# Designing a minibinder for a Deinococcus ester cyclase

Target, an ester cyclase from Deinococcus: MPPTDRVPISGIPHCLAPAFGRINMNHQHIRNIIRRENEEMWTGKNSEIFRESSHAHRVTHSGTDGDIVGHDAHVEMAKLYLNAFSDHHMRIDHLVVEEDHAAYRITHHVKHTGPFMGFEPTGKDITMVMSYFVRFEGDKIAESWMMWDSVLLLRQLGVEIPMGQA

Starting binder, 78 residues: GRKYTITLERDGKKTVVATVEGNRITLFEFEVKDGSDVTLRVYDENGNVLRTVNLDKASEFEIRFAVGLLAKLYLAAN

Folding the sequences together gives this model.
């Protein structure tokens, strides 16, 4: 079967249109989920939001603090923060979405009004800055990586940092 | 750097759950259940208690998170 002497024009527009449409819908959907989870969790004090926003197999990696696995663990972690801190003001400082991944920075202003990990409430105003990388499977979060400076948090709470004399 | 040992005490049993030596944290496997009353202690290499943290009716997550925070605090001290 001999090839045509000219490149068919009809194939180019067909190949481009579906890719463009999928990228736009996925991107906006990811942004909406991330914003809703954070707004419901922090401002709305709704720790159950993780059951809606996340797969049942969701894992959050927090380094030496260990992994948070599944809906119940994420809800319980949220409750610990909500019980410890009040007057929640949060802002997503930056949000980047690419394919099924997102990364964002969130600044959170709270007051330390309840026990936190065995530390008594101090009444102090606390600023926490957290960074997340997030991976989606469809319309739910499957995996996230959280980074924060927990030593800086302890300093804000007035916990004395032992200075080594090595 | 200095060496620190972090223990968990529950029902009179004391278990080493982490050590900090130089710039290295070692986390040991341990079992704990939700709703536990535990005491965490940090020891220096001479056996002196540097810090005590009591957790009442704590979740497994809260206990493991507190162990990690203590380890990071003493890592920063080195």
């Amino acid at each position: 079967m001999p090839p045509t002497d000219r490149v068919p024009i009809s194939g180019i527009p067909h190949c481009l249109a579906p890719a463009f449409g999928r990228i736009n819908m996925n991107h906006q959907h990811i942004r909406n989920i991330i914003r809703r989870e954070n707004e419901e969790m922090w401002t709305g004090k709704n720790s159950e939001i993780f059951r809606e926003s996340s797969h049942a197999h969701r894992v959050t990696h927090s380094g030496t603090d260990g992994d948070i696995v599944g809906h119940d663990a994420h809800v319980e972690m949220a409750k610990l923060y909500l019980n410890a801190f009040s007057d929640h003001h949060m802002r997503i400082d930056h949000l980047v979405v690419e394919e099924d991944h997102a990364a964002y920075r969130i600044t959170h202003h709270v007051k330390h009004t309840g026990p936190f990990m065995g530390f008594e409430p101090t009444g102090k105003d606390i600023t926490m800055v957290m960074s997340y990388f997030v991976r989606f499977e469809g319309d739910k979060i499957a995996e996230s990586w959280m980074m924060w400076d927990s030593v800086l948090l302890l300093r804000q709470l007035g916990v004395e940092i032992p200075m080594g004399q090595a | 750097g200095r060496k620190y040992t972090i223990t968990l005490e529950r029902d009179g049993k004391k278990t080493v759950v982490a050590t900090v030596e130089g710039n290295r944290i070692t986390l040991f496997e341990f079992e704990v259940k939700d709703g536990s009353d535990v005491t965490l202690r940090v020891y220096d290499e001479n056996g002196n208690v540097l810090r005590t943290v009591n957790l009442d009716k704590a979740s497994e997550f809260e206990i493991r998170f507190a162990v990690g925070l203590l380890a990071k605090l003493y890592l920063a001290a080195n």

The target site includes Thr64 to Ile68, a helix bearing Glu76, Met77 and Leu80, a loop from Phe116 to Phe119, and a helix and loop spanning Ser150 to Pro162. All structures and binding outcomes here are computed, and none has been measured.

## Design 1: Glu62Leu, Phe65Asn, Tyr74Trp, Ala77Tyr

All four edits lie in the binder's helix. The current lead, the starting binder, has no reliable placement on the target, so its contacts are unknown. Are the edits good or bad for binding?

Prediction: Bad. The placement remains uncertain, leaving no contacts to explain why.

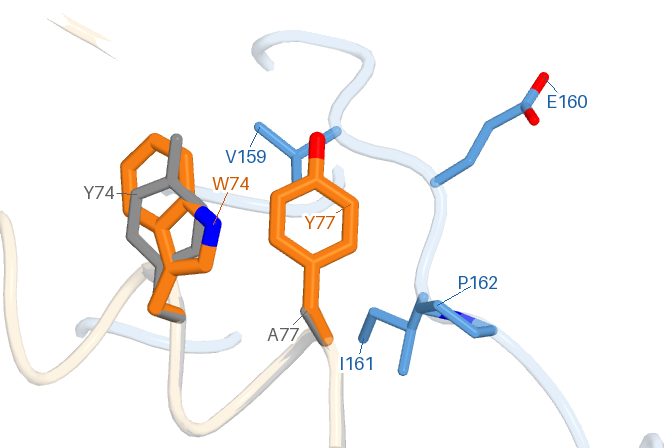
Ala77Tyr and Tyr74Trp near target Val159 to Pro162, with the old binder overlaid on the new pose (old side chains gray, new orange, target blue). Each close-up shows one of several predicted models, with close polar atoms joined by dashes; only those that persist from model to model count as bonds in the text.

## Design 2: Arg64Phe, Phe65Ile, Leu69Met, Lys72Met

These edits remove two positive charges from the starting binder's helix. Does the variant bind more tightly or more loosely?

Prediction: More loosely. The greasier helix still finds no clear position.

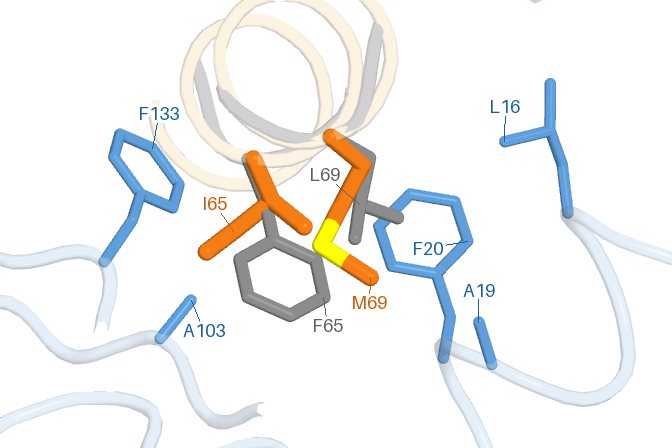
Phe65Ile and Leu69Met near target Leu16, Phe20 and Phe133, with the old binder overlaid.

## Design 3: Gly1Ser, Phe65Met, Gly68Arg, Tyr74Phe

One edit alters the binder's first residue, and three alter its helix. Does this variant bind less well than the current lead?

Prediction: No, about as well. Its placement is also unresolved, and the starting binder remains the lead.

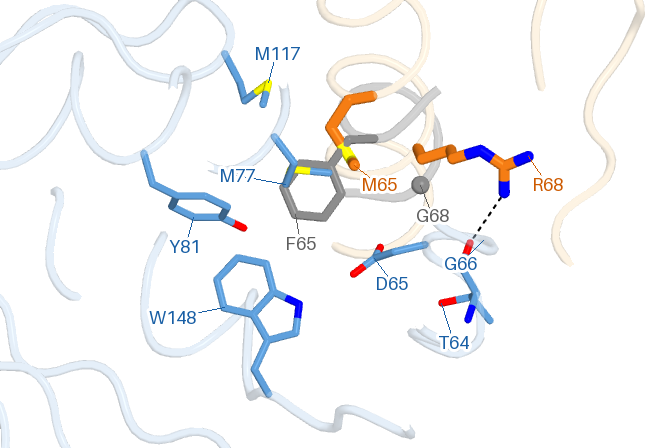
Phe65Met and Gly68Arg near target Thr64, Asp65 and Met117.

## Design 4: Gly1Leu, Arg51Phe, Glu62Phe, Lys72Val

Hydrophobic residues replace the binder's first glycine and three charged residues, one on a strand and two on the helix. What is the consequence for binding?

Prediction: Reduced binding. Without a dependable pose, the cause is unclear.

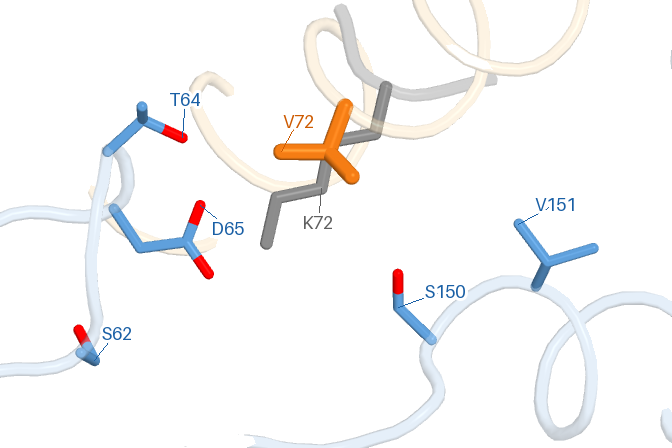
Lys72Val near target Asp65, Ser150 and Val151.

## Design 5: Gly35Asn, Phe65Met, Gly68Arg, Leu73Phe

Two helix edits from design 3 return, alongside a loop asparagine and a helix phenylalanine. Good or bad for binding?

Prediction: Good. This becomes the current lead and has a defined pose. Binder Met65 rests on target Met117, while binder Arg68 lies against target Asp65 and hydrogen-bonds to the Thr64 backbone. Binder Phe73 covers target Val151, Leu154 and Val159 to Ile161; binder Asn35 makes no lasting contact.

The ring suits that largely hydrophobic patch and may explain the difference from design 3, though no variant isolates it.

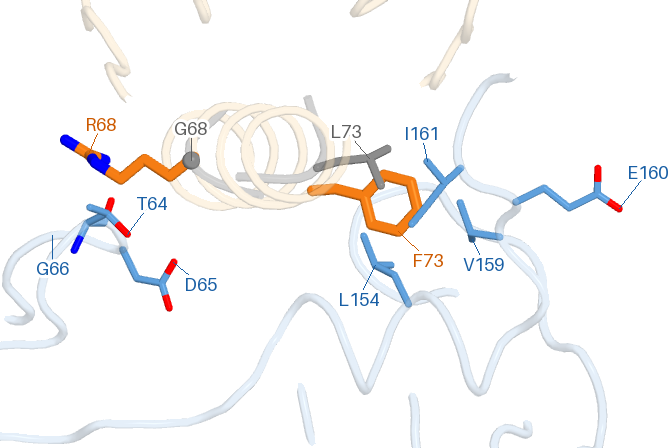
Leu73Phe and Gly68Arg near target Thr64, Asp65, Leu154 and Ile161.

## Design 6: Thr19Val, Asn54Thr, Phe61Met, Tyr74Phe

In the binder's helix, Phe61 touches target Ile68, Met77 and Leu80, and Tyr74 touches target Pro162. On its strands, Asn54 grazes target Gly118 and Thr19 has no steady contact. Is binding tighter or looser after the edits?

Prediction: Far tighter, and all four edits carry forward. Binder Met61 lies along target Ala73, Glu76, Met77 and Leu80, and binder Phe74 meets target Ile161. The strand edits change no contacts. Flexible methionine may fit the target helix better, and phenylalanine may suit its nonpolar neighbour.

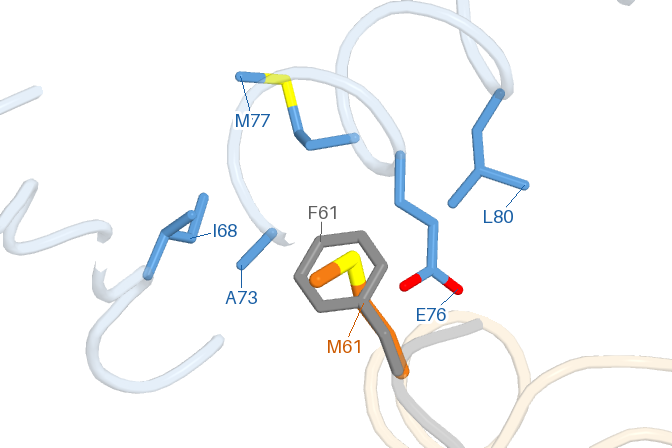
Phe61Met near target Ala73, Glu76, Met77 and Leu80.

## Design 7: Asn48Lys, Arg51Leu, Ala76Ser

Binder Arg51, on a strand, hydrogen-bonds to the backbone of target Glu160. Binder Ala76 touches target Val151, and the binder's loop residue Asn48 has no stable partner. Does the variant bind less well?

Prediction: No, it binds better and becomes the current lead. Binder Leu51 now meets target Phe119, Ser76 keeps the alanine's contact, and Lys48 stays free. Binder Phe73 and Ala77 lose target Glu160 and Ile161, respectively. Leucine's packing against an aromatic ring may outweigh the losses.

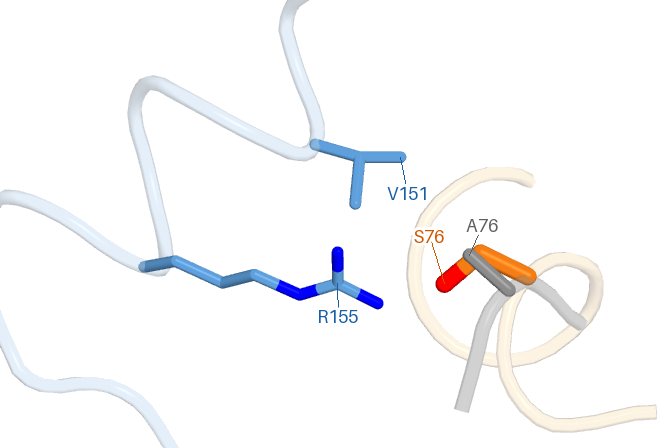
Ala76Ser near target Val151 and Arg155.

## Design 8: Arg2Lys, Glu45Val, Ala66Arg, Phe74Tyr

In the binder's helix, Ala66 sits against target Met117 and Phe74 against target Ile161. The two loop residues make no steady contact. How does binding respond?

Prediction: Greatly reduced binding, with no reliable pose. Design 5 tolerates Tyr74, so the likelier cause is a long, charged arginine crowding the space beside target Met117.

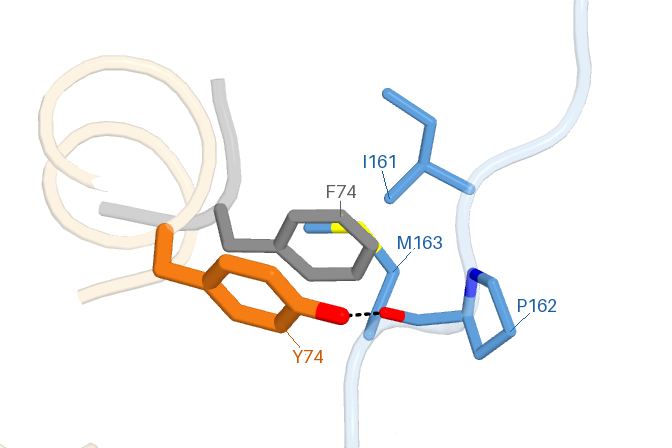
Phe74Tyr near target Ile161, Pro162 and Met163.

## Design 9: Leu51Asp, Met61Val, Leu69Met

Binder Leu51 touches target Phe119, binder Met61 the target's Met77 helix, and binder Leu69 target Met117, Ser150 and Leu154. Good or bad for binding?

Prediction: Very bad. The binder can no longer be placed with confidence. Aspartate probably suits the aromatic contact poorly, and valine may be too short, but the effects cannot be separated.

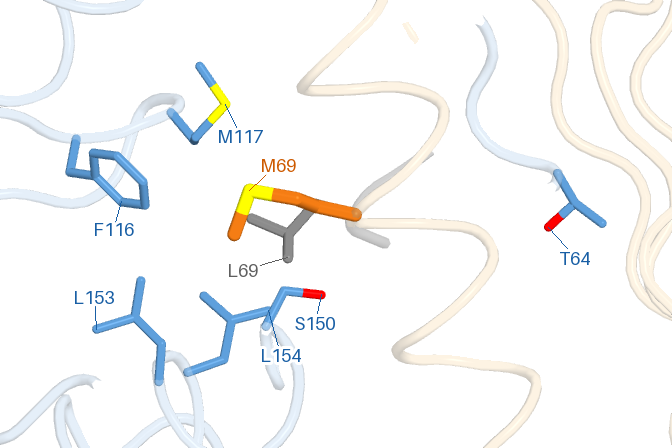
Leu69Met near target Met117, Ser150 and Leu154.

## Design 10: Arg2Ala, Leu50Phe, Val53Leu

On the binder's fifth strand, Leu50 brushes target Ile161 and Pro162, and Val53 rests on target Gly118 and Phe119. Binder Arg2 has no regular partner. Does the variant hold more tightly or more loosely?

Prediction: More loosely. Binder Phe50 meets target Pro162 and Leu53 keeps valine's partners. Despite gains elsewhere, binder Leu70 loses target Phe119 and binder Phe74 loses target Ile161. Bulkier strand residues may disturb the helix's packing.

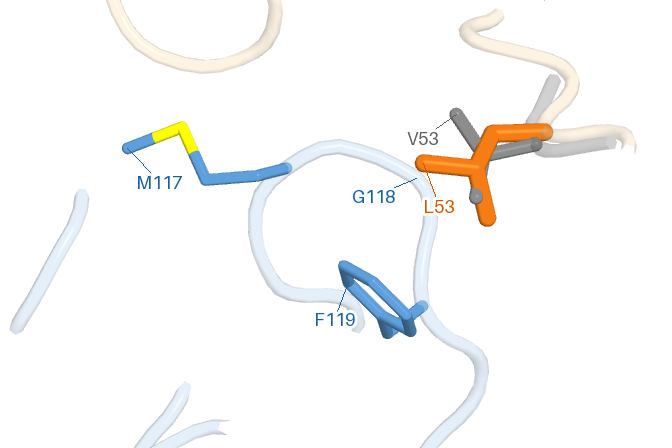
Val53Leu near target Met117, Gly118 and Phe119.

## Design 11: Val53Thr, Thr54Ala, Met61Ile

Binder Val53 rests on the target's Gly118 loop, which Thr54 only skims, while binder Met61 touches target Ala73, Glu76 and Met77. Does the variant bind less well?

Prediction: Yes, far less well. Binder Thr53 hydrogen-bonds to the target's Gly118 backbone, but both it and Leu70 lose target Phe119. Binder Ile61 misses target Met77. The new bond apparently cannot repay the lost hydrophobic packing.

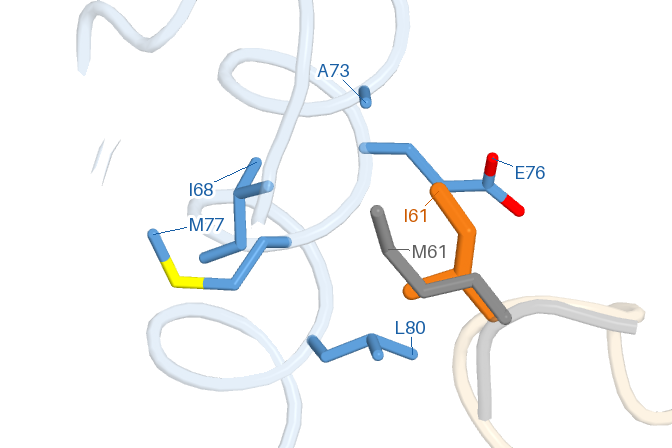
Met61Ile near target Ala73, Glu76 and Met77.

## Design 12: Leu51Phe, Met65Tyr, Arg68Leu, Ser76Gln

Binder Met65 bridges target Leu80 and Met117. Binder Leu51, Arg68 and Ser76 touch target Phe119, Asp65 and Val151, respectively. What happens to binding?

Prediction: Sharply reduced binding, and the pose becomes uncertain. Three larger side chains may overcrowd the interface, while leucine removes a positive charge beside the target's aspartate.

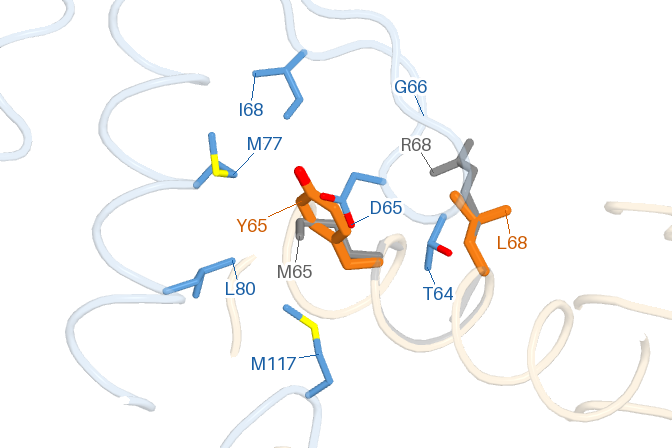
Met65Tyr and Arg68Leu overlaid on the lead's pose, near target Asp65, Leu80 and Met117.

## Design 13: Val53Leu, Leu55Tyr, Arg68Asn

Binder Val53 and Leu55 together cover target Met117 to Phe119, and binder Arg68 meets target Asp65. Good or bad for binding?

Prediction: Bad. Binder Tyr55 and Asn68 hydrogen-bond to the backbones of target Met117 and Thr64, respectively, but the Asp65 contact disappears. As in design 10, binder Leu53 keeps its partners while Leu70 loses target Phe119. Either loss could contribute.

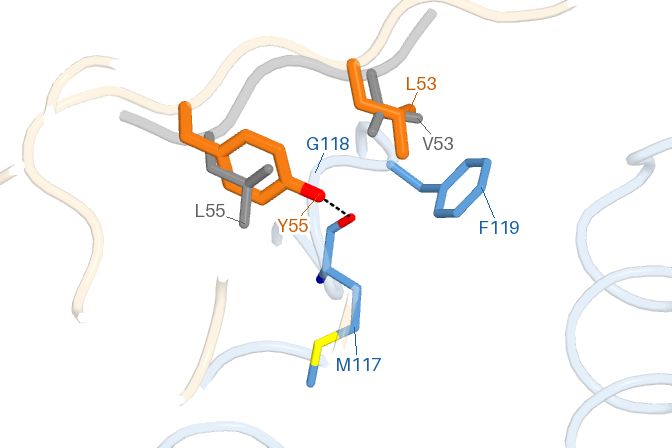
Val53Leu and Leu55Tyr near target Met117, Gly118 and Phe119.

## Design 14: Leu50Met, Leu51His, Phe73Gly, Phe74Leu

Binder Phe73 spans target Val151, Leu154, Arg155, Val159 and Ile161. Binder Phe74 and, faintly, Leu50 also touch target Ile161, and binder Leu51 meets target Phe119. Is binding tighter or looser?

Prediction: Far looser. Binder Met50 reaches target Pro162 and Leu74 retains target Ile161, but binder Gly73 and His51 make only glancing contacts. Removing the ring at 73 probably leaves the hydrophobic patch poorly covered.

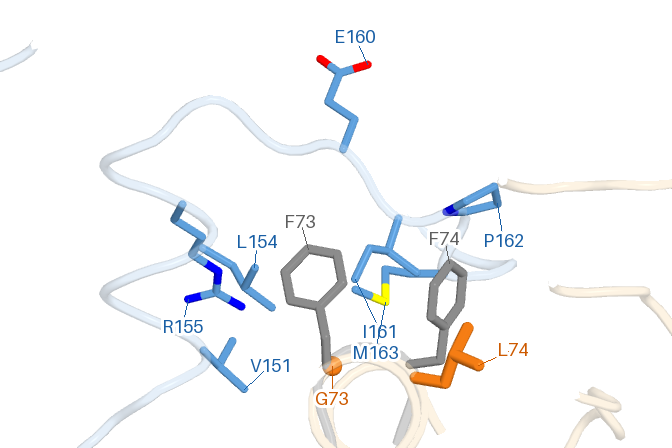
Phe73Gly and Phe74Leu near target Val151, Leu154 and Ile161.

## Design 15: Arg2Glu, Glu45Gln, Glu62Tyr, Phe74Ile

Binder Glu62 touches target Leu80, and binder Phe74 target Ile161. Neither loop residue has a steady contact. Does the variant bind less well?

Prediction: Yes, less well. Binder Tyr62 adds packing and a backbone hydrogen bond with target Met117, but binder Met65 and Ala66 lose that residue. Binder Ile74 moves to target Met163. Tyrosine may displace more useful packing than it supplies.

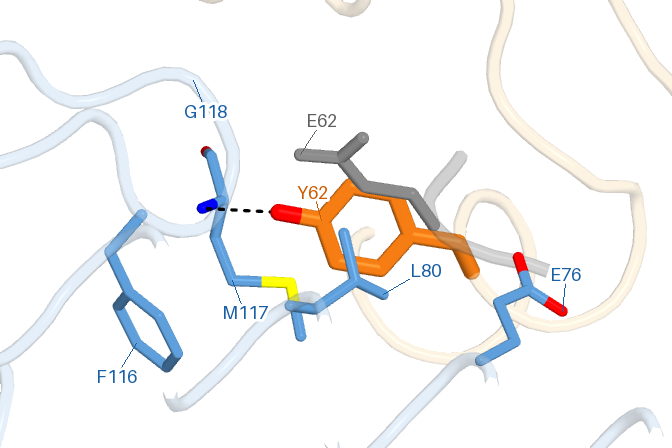
Glu62Tyr near target Leu80 and Met117.

## Design 16: Arg2Met, Leu51Ile, Met61Glu, Lys72Leu

Binder Met61 lies against target Ala73, Glu76 and Met77. Binder Leu51 and Lys72 touch target Phe119 and Val151, respectively, and binder Arg2 is free. What is the effect on binding?

Prediction: Much reduced binding, without a trustworthy pose. Repulsion between binder Glu61 and target Glu76 is one plausible cause.

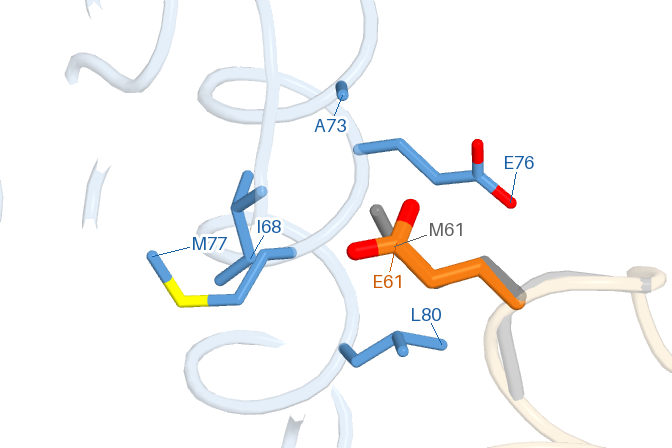
Met61Glu overlaid on the lead's pose, near target Glu76 and Met77.

## Design 17: Ser59Asn, Arg68Asn, Phe73Val, Ser76Leu

Binder Ser59, in a loop, hydrogen-bonds to target Glu76. Binder Arg68 meets target Asp65, while binder Phe73 and Ser76 sit on the target's Val151 patch. Good or bad for binding?

Prediction: Very bad. The pose shifts, and binder Asn59 loses the hydrogen bond. Binder Val73 reaches only target Leu154 and Val159, binder Leu76 grazes target Val151, and the strand loses target Phe119. Hydrogen bonds from binder Asn68 to target Thr64 and Asp65 seemingly cannot compensate.

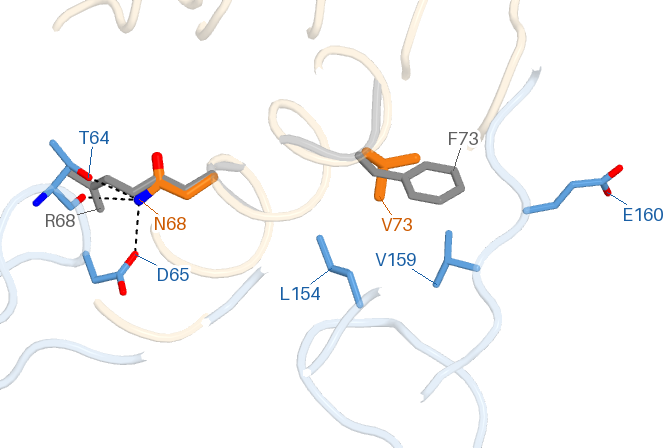
Phe73Val and Arg68Asn near target Thr64, Asp65, Leu154 and Val159, with the old binder overlaid.

## What this target wants

Design 7 is the best overall, predicted to bind far better than the start: GRKYTITLERDGKKTVVAVVEGNRITLFEFEVKDNSDVTLRVYDENGKVLLTVTLDKASEMEIRMAVRLLAKFFLSAN

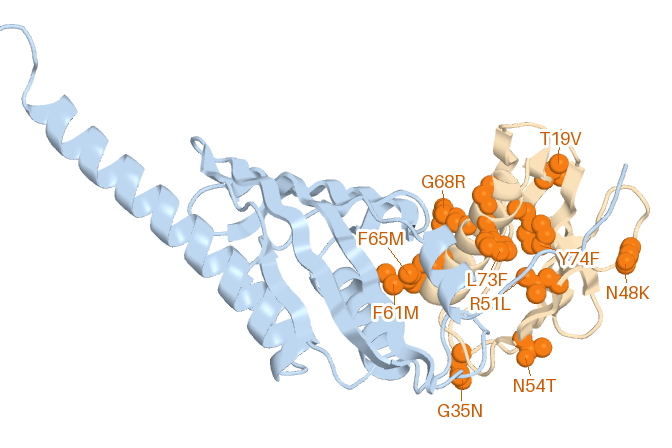
The final complex, with the target pale blue, the binder pale orange and side chains that differ from the start as orange spheres.

The predictions favor a closely fitted, mostly hydrophobic face. On the binder's helix, that means an aromatic Phe73 over target Val151, Leu154 and Val159, Phe74 beside target Ile161, and a flexible Met61 along the target's Met77 helix. Binder Met65, a small Ala66 and Leu69 surround target Met117. Aliphatic binder residues Leu51, Val53, Leu55 and Leu70 cover the target's Met117 to Phe119 loop. At the polar edges, binder Ser59 and Arg68 meet target Glu76 and Asp65, respectively.

Because the edits come in groups, preferences at single positions are inferences. The predictions argue against shrinking binder residue 73, placing branched or acidic residues at 61, crowding 65 or 66, and trading packing on target Met117 or Phe119 for extra hydrogen bonds.